Client: The target is a HalOD1 output domain-containing protein from unclassified Halobaculum, a salt-loving archaeon; the sequence may be only one domain of it. The binder is a nanobody, numbered sequentially along its chain.
Target sequence: MSQDATVVRTAGDDACRAVIDAVAAARGVRPIDLDTPLYEAVDPDALRALFPADGRPSATTVEFAWTDCLVTVADGGRVTVTRTGSR
Starting nanobody: QVQLQESGGGLVQAGGSLRLSCAASGRTSSIKIMGWFRQAPGKEREFVATVFKGGPAKVYADFVKGRFTLSRDNAKNMVYLQMNSLKPEDTAVYYCGATSSRSGFLLADGYDYWGQGTQVTVSS
What does the site look like?

Consultant: It combines a helix and a strand. Target Tyr39, Glu40, Ala41, Ala46 and Leu50 are helical, Val42 and Asp43 lie in a loop, and Thr60 to Phe64 form a strand, with Ala59 just before it. The surface is largely greasy, with acidic residues around it.

Client: How does the starting nanobody sit there?

Consultant: Mostly through CDR2 and CDR3. The backbones of binder Lys58 and Tyr60 hydrogen-bond to the backbones of target Glu63 and Thr61, and Asp62 bonds with Ala59 and the threonines. Around that framework, Phe52, Val59, Phe105 and Leu106 cover the greasy patch, while Arg102 forms a salt bridge with target Asp43. No binding measurements stand behind any of this: the structures and the outcomes are all computed.

Client: Take Ala57 in CDR2 first. What does the mutation Ala57Leu do?

Consultant: It is predicted to be damaging, so the starting design remains the current lead. Ala57 touches target Val42 and Phe64, and its backbone bonds with that of Ala41. With leucine, the model finds no dependable placement. The bulkier, branched side chain may fit poorly here.

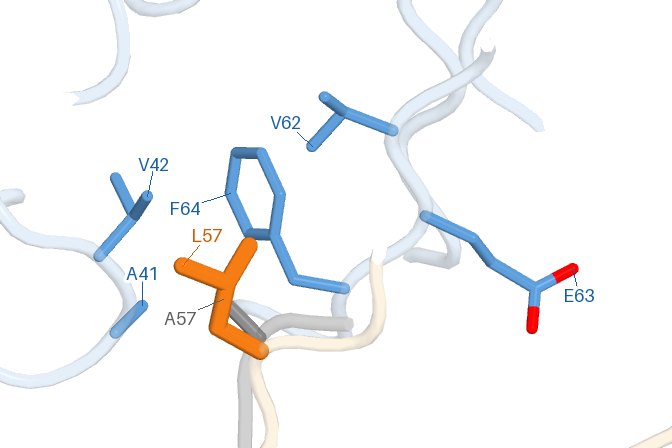
Close-up of Ala57Leu, with the old side chain in gray, the new one in orange and target residues Ala41, Val42, Val62, Glu63 and Phe64 in blue. Here and below, any dashes link polar atoms that lie close in one sampled model; the text counts only contacts that most of the models share.

Client: And Leu106His, in CDR3?

Consultant: Predicted affinity is lower, and the lead stays. Leu106 rests against target Leu50 and Thr60; the histidine candidate has no reliable modelled position. A likely reason is that a more polar ring is a poor substitute for a greasy side chain beside Leu50.

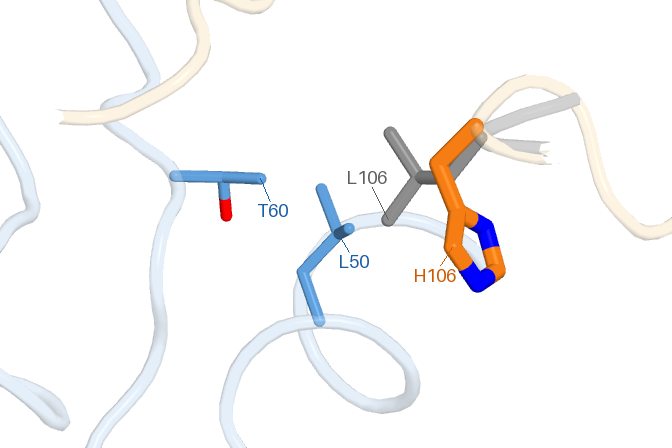
Close-up of Leu106His, laid onto the earlier design's pose, with target residues Leu50 and Thr60.

Client: Its neighbor Phe105 could carry a positive charge. What about Phe105Arg?

Consultant: That mutation is predicted to be damaging; the lead is unchanged. Phe105 covers target Ala46 and Leu50, two nonpolar helix residues. Arginine gives up the aromatic ring for a charge they cannot pair with, which may be why the model cannot place this candidate with confidence.

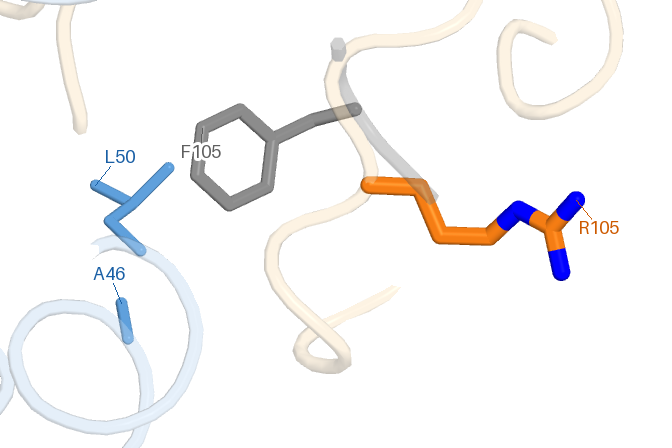
Close-up of Phe105Arg, laid onto the earlier design's pose, with target residues Ala46 and Leu50.

Client: Val59 sits in the middle of CDR2. Is Val59Leu a small enough step?

Consultant: Apparently not: predicted affinity is lower, and the lead holds. Val59 nestles against target Leu50, Thr60 and Val62. Although leucine is just as greasy, its candidate yields no trustworthy placement, so the extra size is the likelier problem.

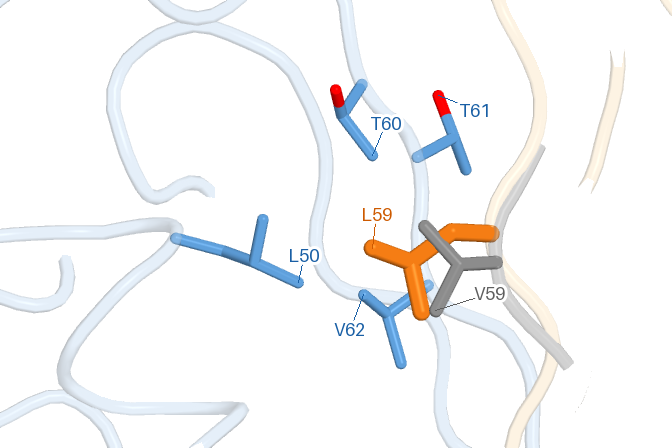
Close-up of Val59Leu, with target residues Leu50, Thr60, Thr61 and Val62.

Client: Next is Pro56Glu, also in CDR2.

Consultant: This one is predicted to be advantageous, and it becomes the current lead. The contacts don't explain why. Pro56 rests on target Ala41, whereas Glu56 makes only slight contact with Glu63, a residue of the same charge. The backbone bond between binder Ala57 and target Ala41 also disappears.

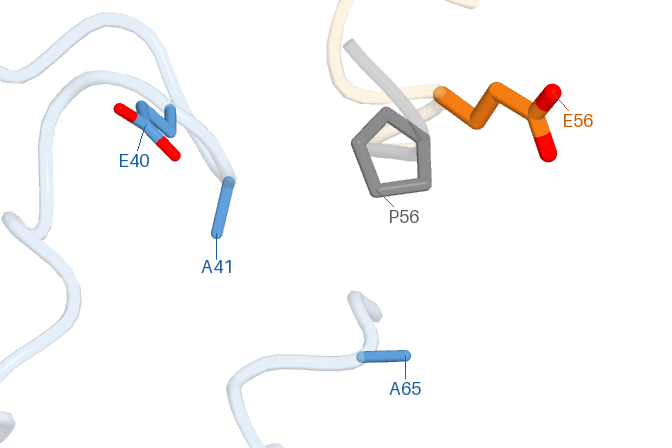
Close-up of Pro56Glu, with target residues Glu40, Ala41 and Ala65.

Client: With Glu56 in place, what happens on Lys58Ile?

Consultant: The mutation is predicted to be damaging, so lysine stays. The backbone bond to target Glu63 survives, because it doesn't depend on the side chain. What goes is a positive charge near an acidic part of the target, and that may account for the loss.

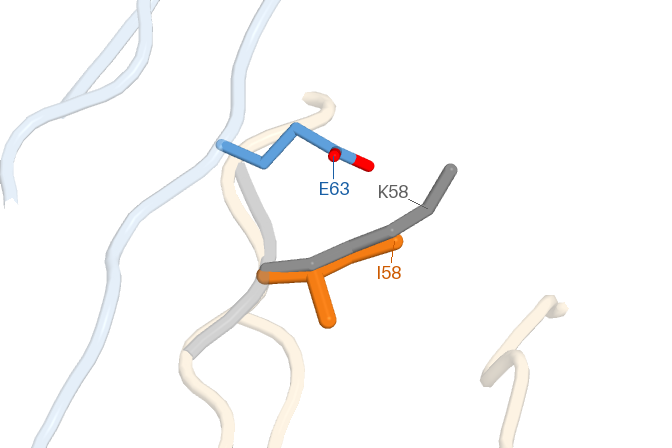
Close-up of Lys58Ile, with target residue Glu63.

Client: Back to position 57, now beside Glu56: Ala57Met?

Consultant: Predicted affinity is much higher, and this candidate becomes the current lead. Ala57 reaches target Val42 and Phe64; Met57 instead meets Val42, Ala46 and Val62. The side chain of binder Asp62 also gains a hydrogen bond to the backbone of Thr61. A long, flexible, greasy side chain probably fills this area better than alanine's single methyl.

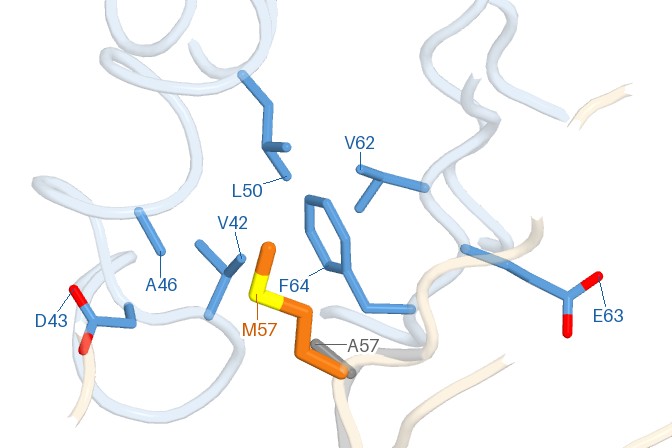
Close-up of Ala57Met, with target residues Val42, Asp43, Ala46, Leu50, Val62, Glu63 and Phe64.

Client: Would a greasy residue serve better than Glu56? Consider Glu56Val.

Consultant: It is predicted to be damaging, and Glu56 is kept. Yet the contacts look no poorer: Val56 grazes target Ala41, Glu63, Phe64 and Ala65, where Glu56 grazes only Glu63, and Met57 additionally meets Asp43. The contact picture leaves this result unexplained.

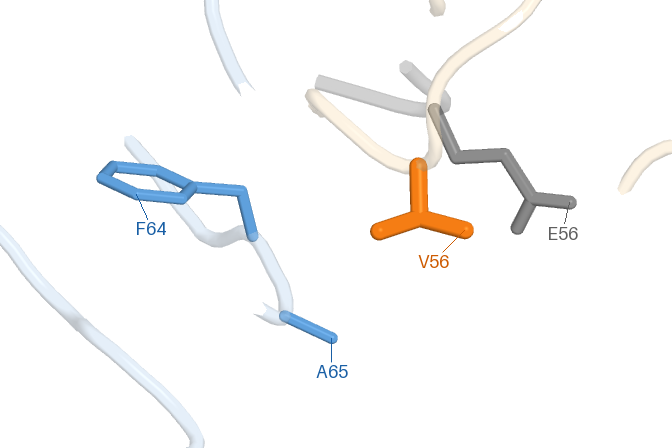
Close-up of Glu56Val, with target residues Phe64 and Ala65.

Client: At position 59, how does an aromatic ring fare, as in Val59Phe?

Consultant: Predicted affinity is much lower; the lead keeps its valine. Val59 touches target Leu50, Thr60 and Val62, and with phenylalanine the model settles on no clear arrangement. As with leucine, the added bulk is the probable obstacle.

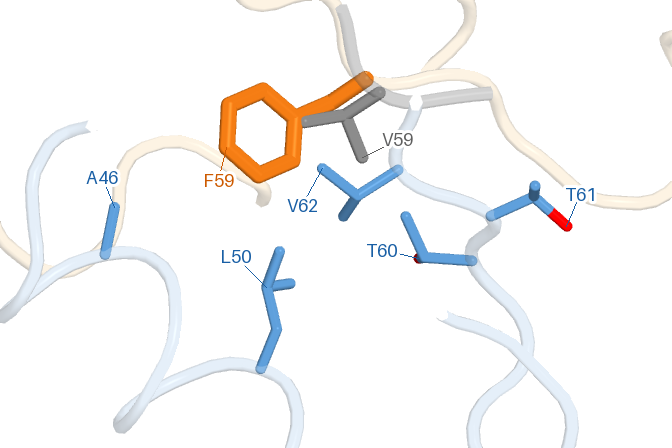
Close-up of Val59Phe, with target residues Ala46, Leu50, Thr60, Thr61 and Val62.

Client: And Glu56Ile, a larger greasy choice than valine?

Consultant: This mutation, too, is predicted to be damaging, and the lead stands. Ile56 makes firmer contact than Glu56, lying against target Ala41, Phe64 and Ala65, while binder Tyr60 picks up Glu63. More contact does not bring a better prediction here, and nothing in the contacts says why.

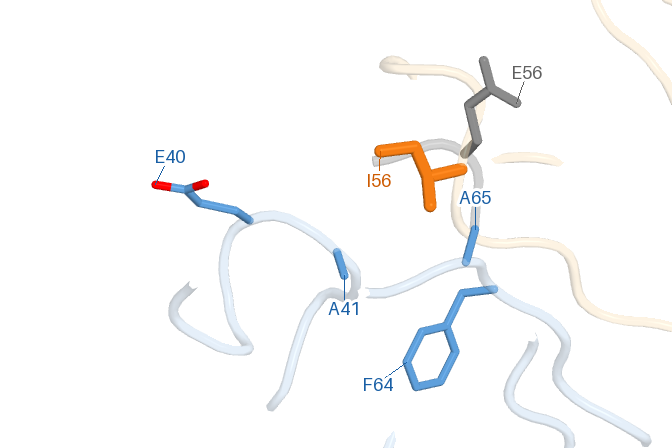
Close-up of Glu56Ile, with target residues Glu40, Ala41, Phe64 and Ala65.

Client: Phe52 hasn't come up yet. Does Phe52Tyr, which keeps the ring, make a difference?

Consultant: A large one: predicted affinity is much lower, and phenylalanine stays. In the lead, Phe52 meets target Asp43 and Ala46. Tyr52 keeps Asp43 but loses Ala46, and the side chain of Asp62 loses its bond to the Thr61 backbone. The added hydroxyl may be unwelcome next to a nonpolar helix.

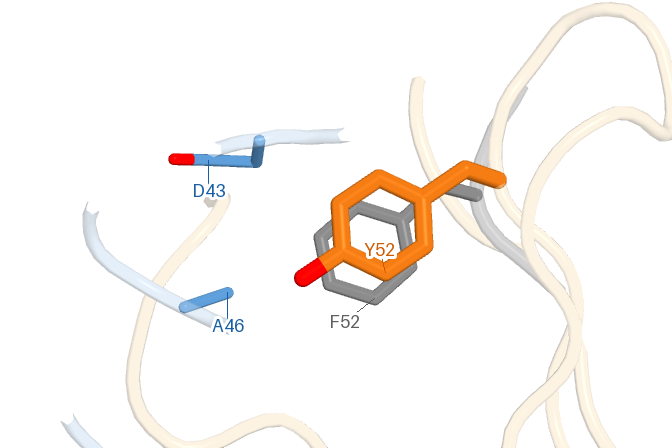
Close-up of Phe52Tyr, with target residues Asp43 and Ala46.

Client: What if position 59 carries a charge, with Val59Arg?

Consultant: That is predicted to be severely damaging, so Val59 remains. Its contacts with target Leu50, Thr60 and Val62 are replaced by no well-defined placement at all. Arginine is both bulkier than valine and charged, a doubtful match for a snug, mostly greasy spot.

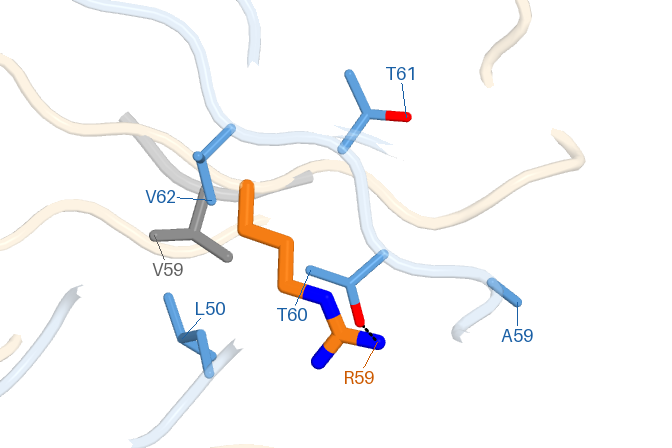
Close-up of Val59Arg, with target residues Leu50, Ala59, Thr60, Thr61 and Val62.

Client: Phe52Ser goes the other way, to something small.

Consultant: It fares badly as well: predicted affinity falls a long way, and the lead is unaltered. Phe52's contacts with target Asp43 and Ala46 have no dependable replacement in the model. Serine is small and polar, so it probably cannot supply the greasy surface that the ring provides.

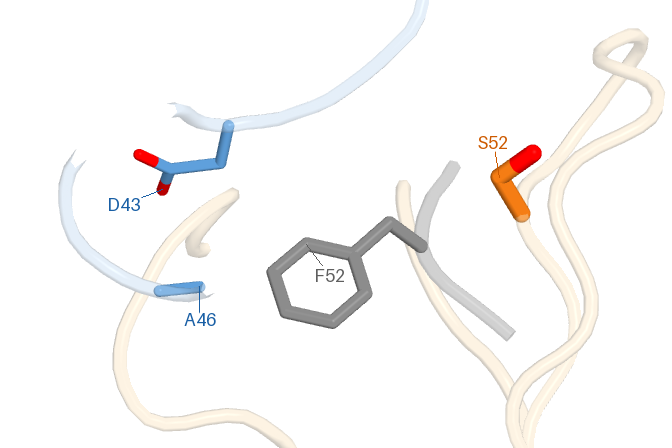
Close-up of Phe52Ser, with target residues Asp43 and Ala46.

Client: How about a negative charge in CDR3, Leu106Glu?

Consultant: The mutation is predicted to be highly damaging, and leucine is retained. Leu106 rests on target Leu50 and Thr60; Glu106 only brushes Leu50. Elsewhere, Phe52 loses Asp43 and Asp62 loses its side-chain bond to the Thr61 backbone. A charged group likely suits the greasy contact with Leu50 poorly.

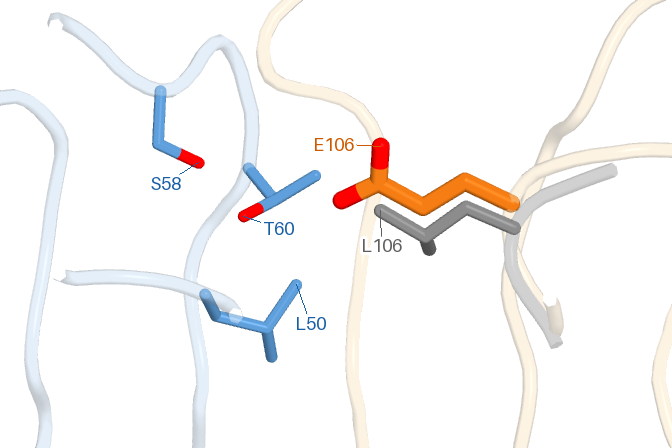
Close-up of Leu106Glu, with target residues Leu50, Ser58 and Thr60.

Client: Can Met57 be swapped for a branched residue, Met57Ile?

Consultant: Predicted affinity is much lower, so methionine stays. Met57 reaches target Val42, Ala46 and Val62, whereas the isoleucine candidate has no convincing modelled pose. Both side chains are greasy, so the difference may lie in isoleucine's stiffer, branched shape.

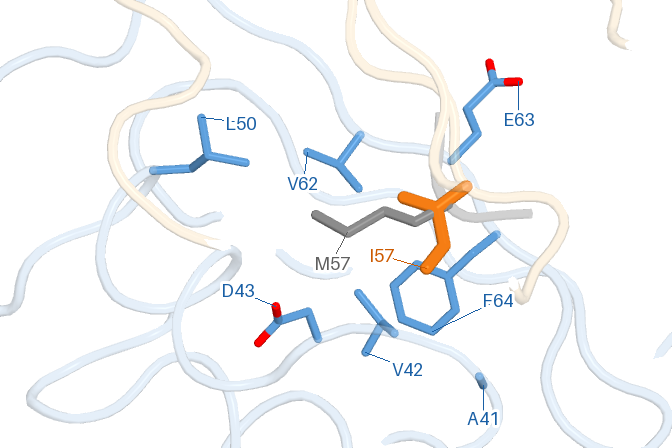
Close-up of Met57Ile, with target residues Ala41, Val42, Asp43, Leu50, Val62, Glu63 and Phe64.

Client: Then Met57Leu, with the branch one carbon further out?

Consultant: This is also predicted to be strongly damaging, and the lead is the same as before. Met57's contacts with target Val42, Ala46 and Val62 again give way to an uncertain placement. Leucine is about as greasy as methionine, which again suggests that shape matters here.

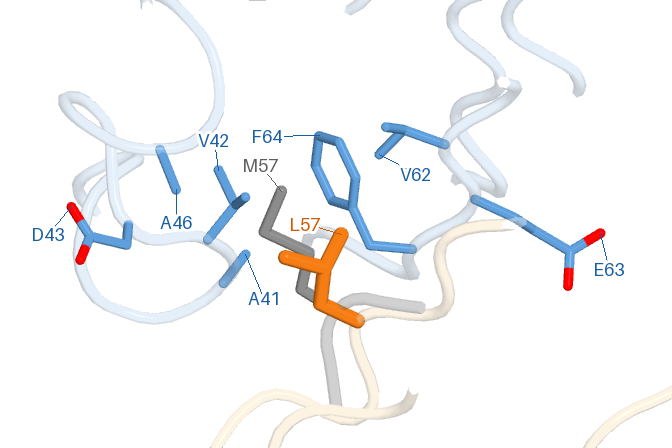
Close-up of Met57Leu, with target residues Ala41, Val42, Asp43, Ala46, Val62, Glu63 and Phe64.

Client: Gly55 is also in CDR2. What does Gly55Pro do?

Consultant: It is predicted to be advantageous and becomes the current lead. Gly55 hardly meets target Glu40 and Ala41; Pro55 lies firmly against both and adds Val42, although Phe52 gives up Asp43. The ring probably helps by offering nonpolar surface that glycine lacks.

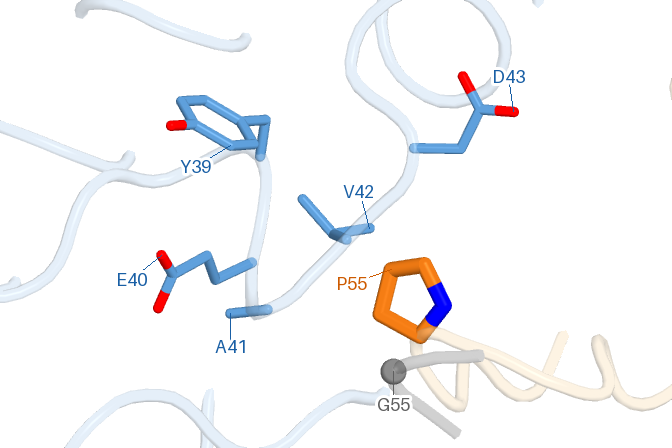
Close-up of Gly55Pro, with target residues Tyr39, Glu40, Ala41, Val42 and Asp43.

Client: Does the same swap work in CDR3, as Gly104Pro?

Consultant: It is predicted to be tolerated, with affinity about the same, so the lead keeps Gly104. Neither glycine nor proline holds a steady contact with the target here, which fits the lack of effect.

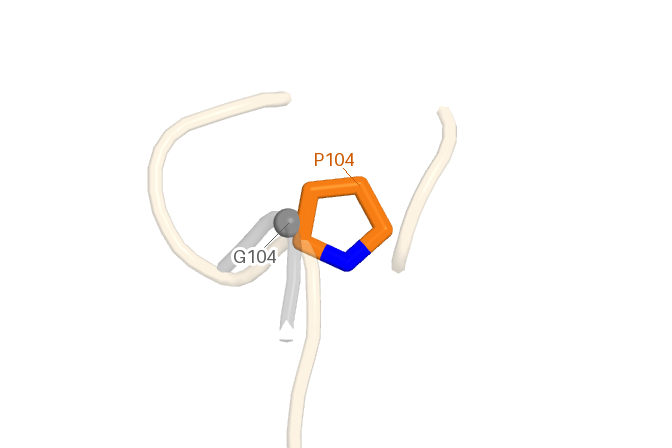
Close-up of Gly104Pro, where no target residue is close enough to be drawn.

Client: And Phe105Leu, greasy but without the ring?

Consultant: Predicted affinity is lower, and Phe105 stays. In the current lead it lies against target Leu50, which Leu105 touches only lightly. Leucine probably covers less of that surface than the broad aromatic ring.

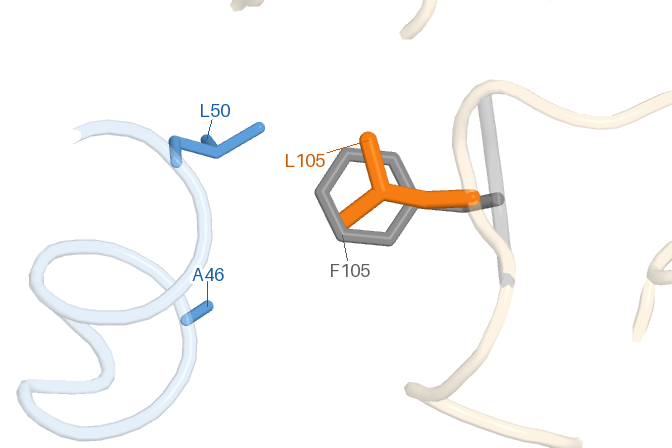
Close-up of Phe105Leu, with target residues Ala46 and Leu50.

Client: Which design is best overall, then?

Consultant: The lead carrying Gly55Pro, Pro56Glu and Ala57Met, whose predicted affinity is much higher than the starting design's.
Final nanobody: QVQLQESGGGLVQAGGSLRLSCAASGRTSSIKIMGWFRQAPGKEREFVATVFKGPEMKVYADFVKGRFTLSRDNAKNMVYLQMNSLKPEDTAVYYCGATSSRSGFLLADGYDYWGQGTQVTVSS

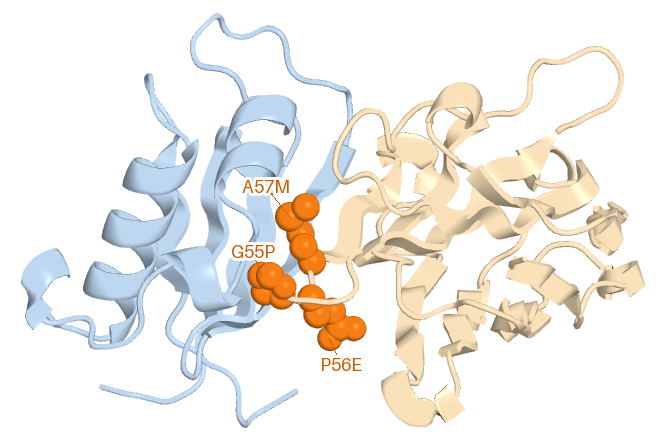
The whole final complex, with the target in pale blue, the binder in pale orange and the side chains that differ from the start as orange spheres.

Client: What does this target want from a binder?

Consultant: The predictions favor a greasy core fitted closely to the helix and strand. At position 52, that means phenylalanine: a hydroxyl or a small polar residue does poorly. Position 59 wants compact valine, as every larger replacement tried is damaging. In CDR3, position 105 favors a full aromatic ring over leucine or arginine, and position 106 favors leucine over histidine or glutamate.

Client: And the rest of CDR2?

Consultant: Position 57 favors flexible, unbranched methionine; isoleucine and leucine both do poorly, though leucine's first test had proline at 56. Proline at 55 adds useful contact with target Glu40, Ala41 and Val42. Glutamate is the best of the residues tried at 56, for reasons the contacts don't reveal, so greasy contact there isn't a safe guide. Lysine is preferred to isoleucine at 58, perhaps for its charge.

Client: What should be left alone?

Consultant: The backbone pairing of Lys58 and Tyr60 with the target strand, Asp62's bonds to Ala59 and Thr61, and Arg102's salt bridge with Asp43 all persist in the final model. No mutation here tests Tyr60, Asp62 or Arg102 directly, so keeping them is a sensible precaution rather than a demonstrated need. Above all, the predictions warn against polar or charged side chains facing Ala46 and Leu50, and against extra bulk at position 59.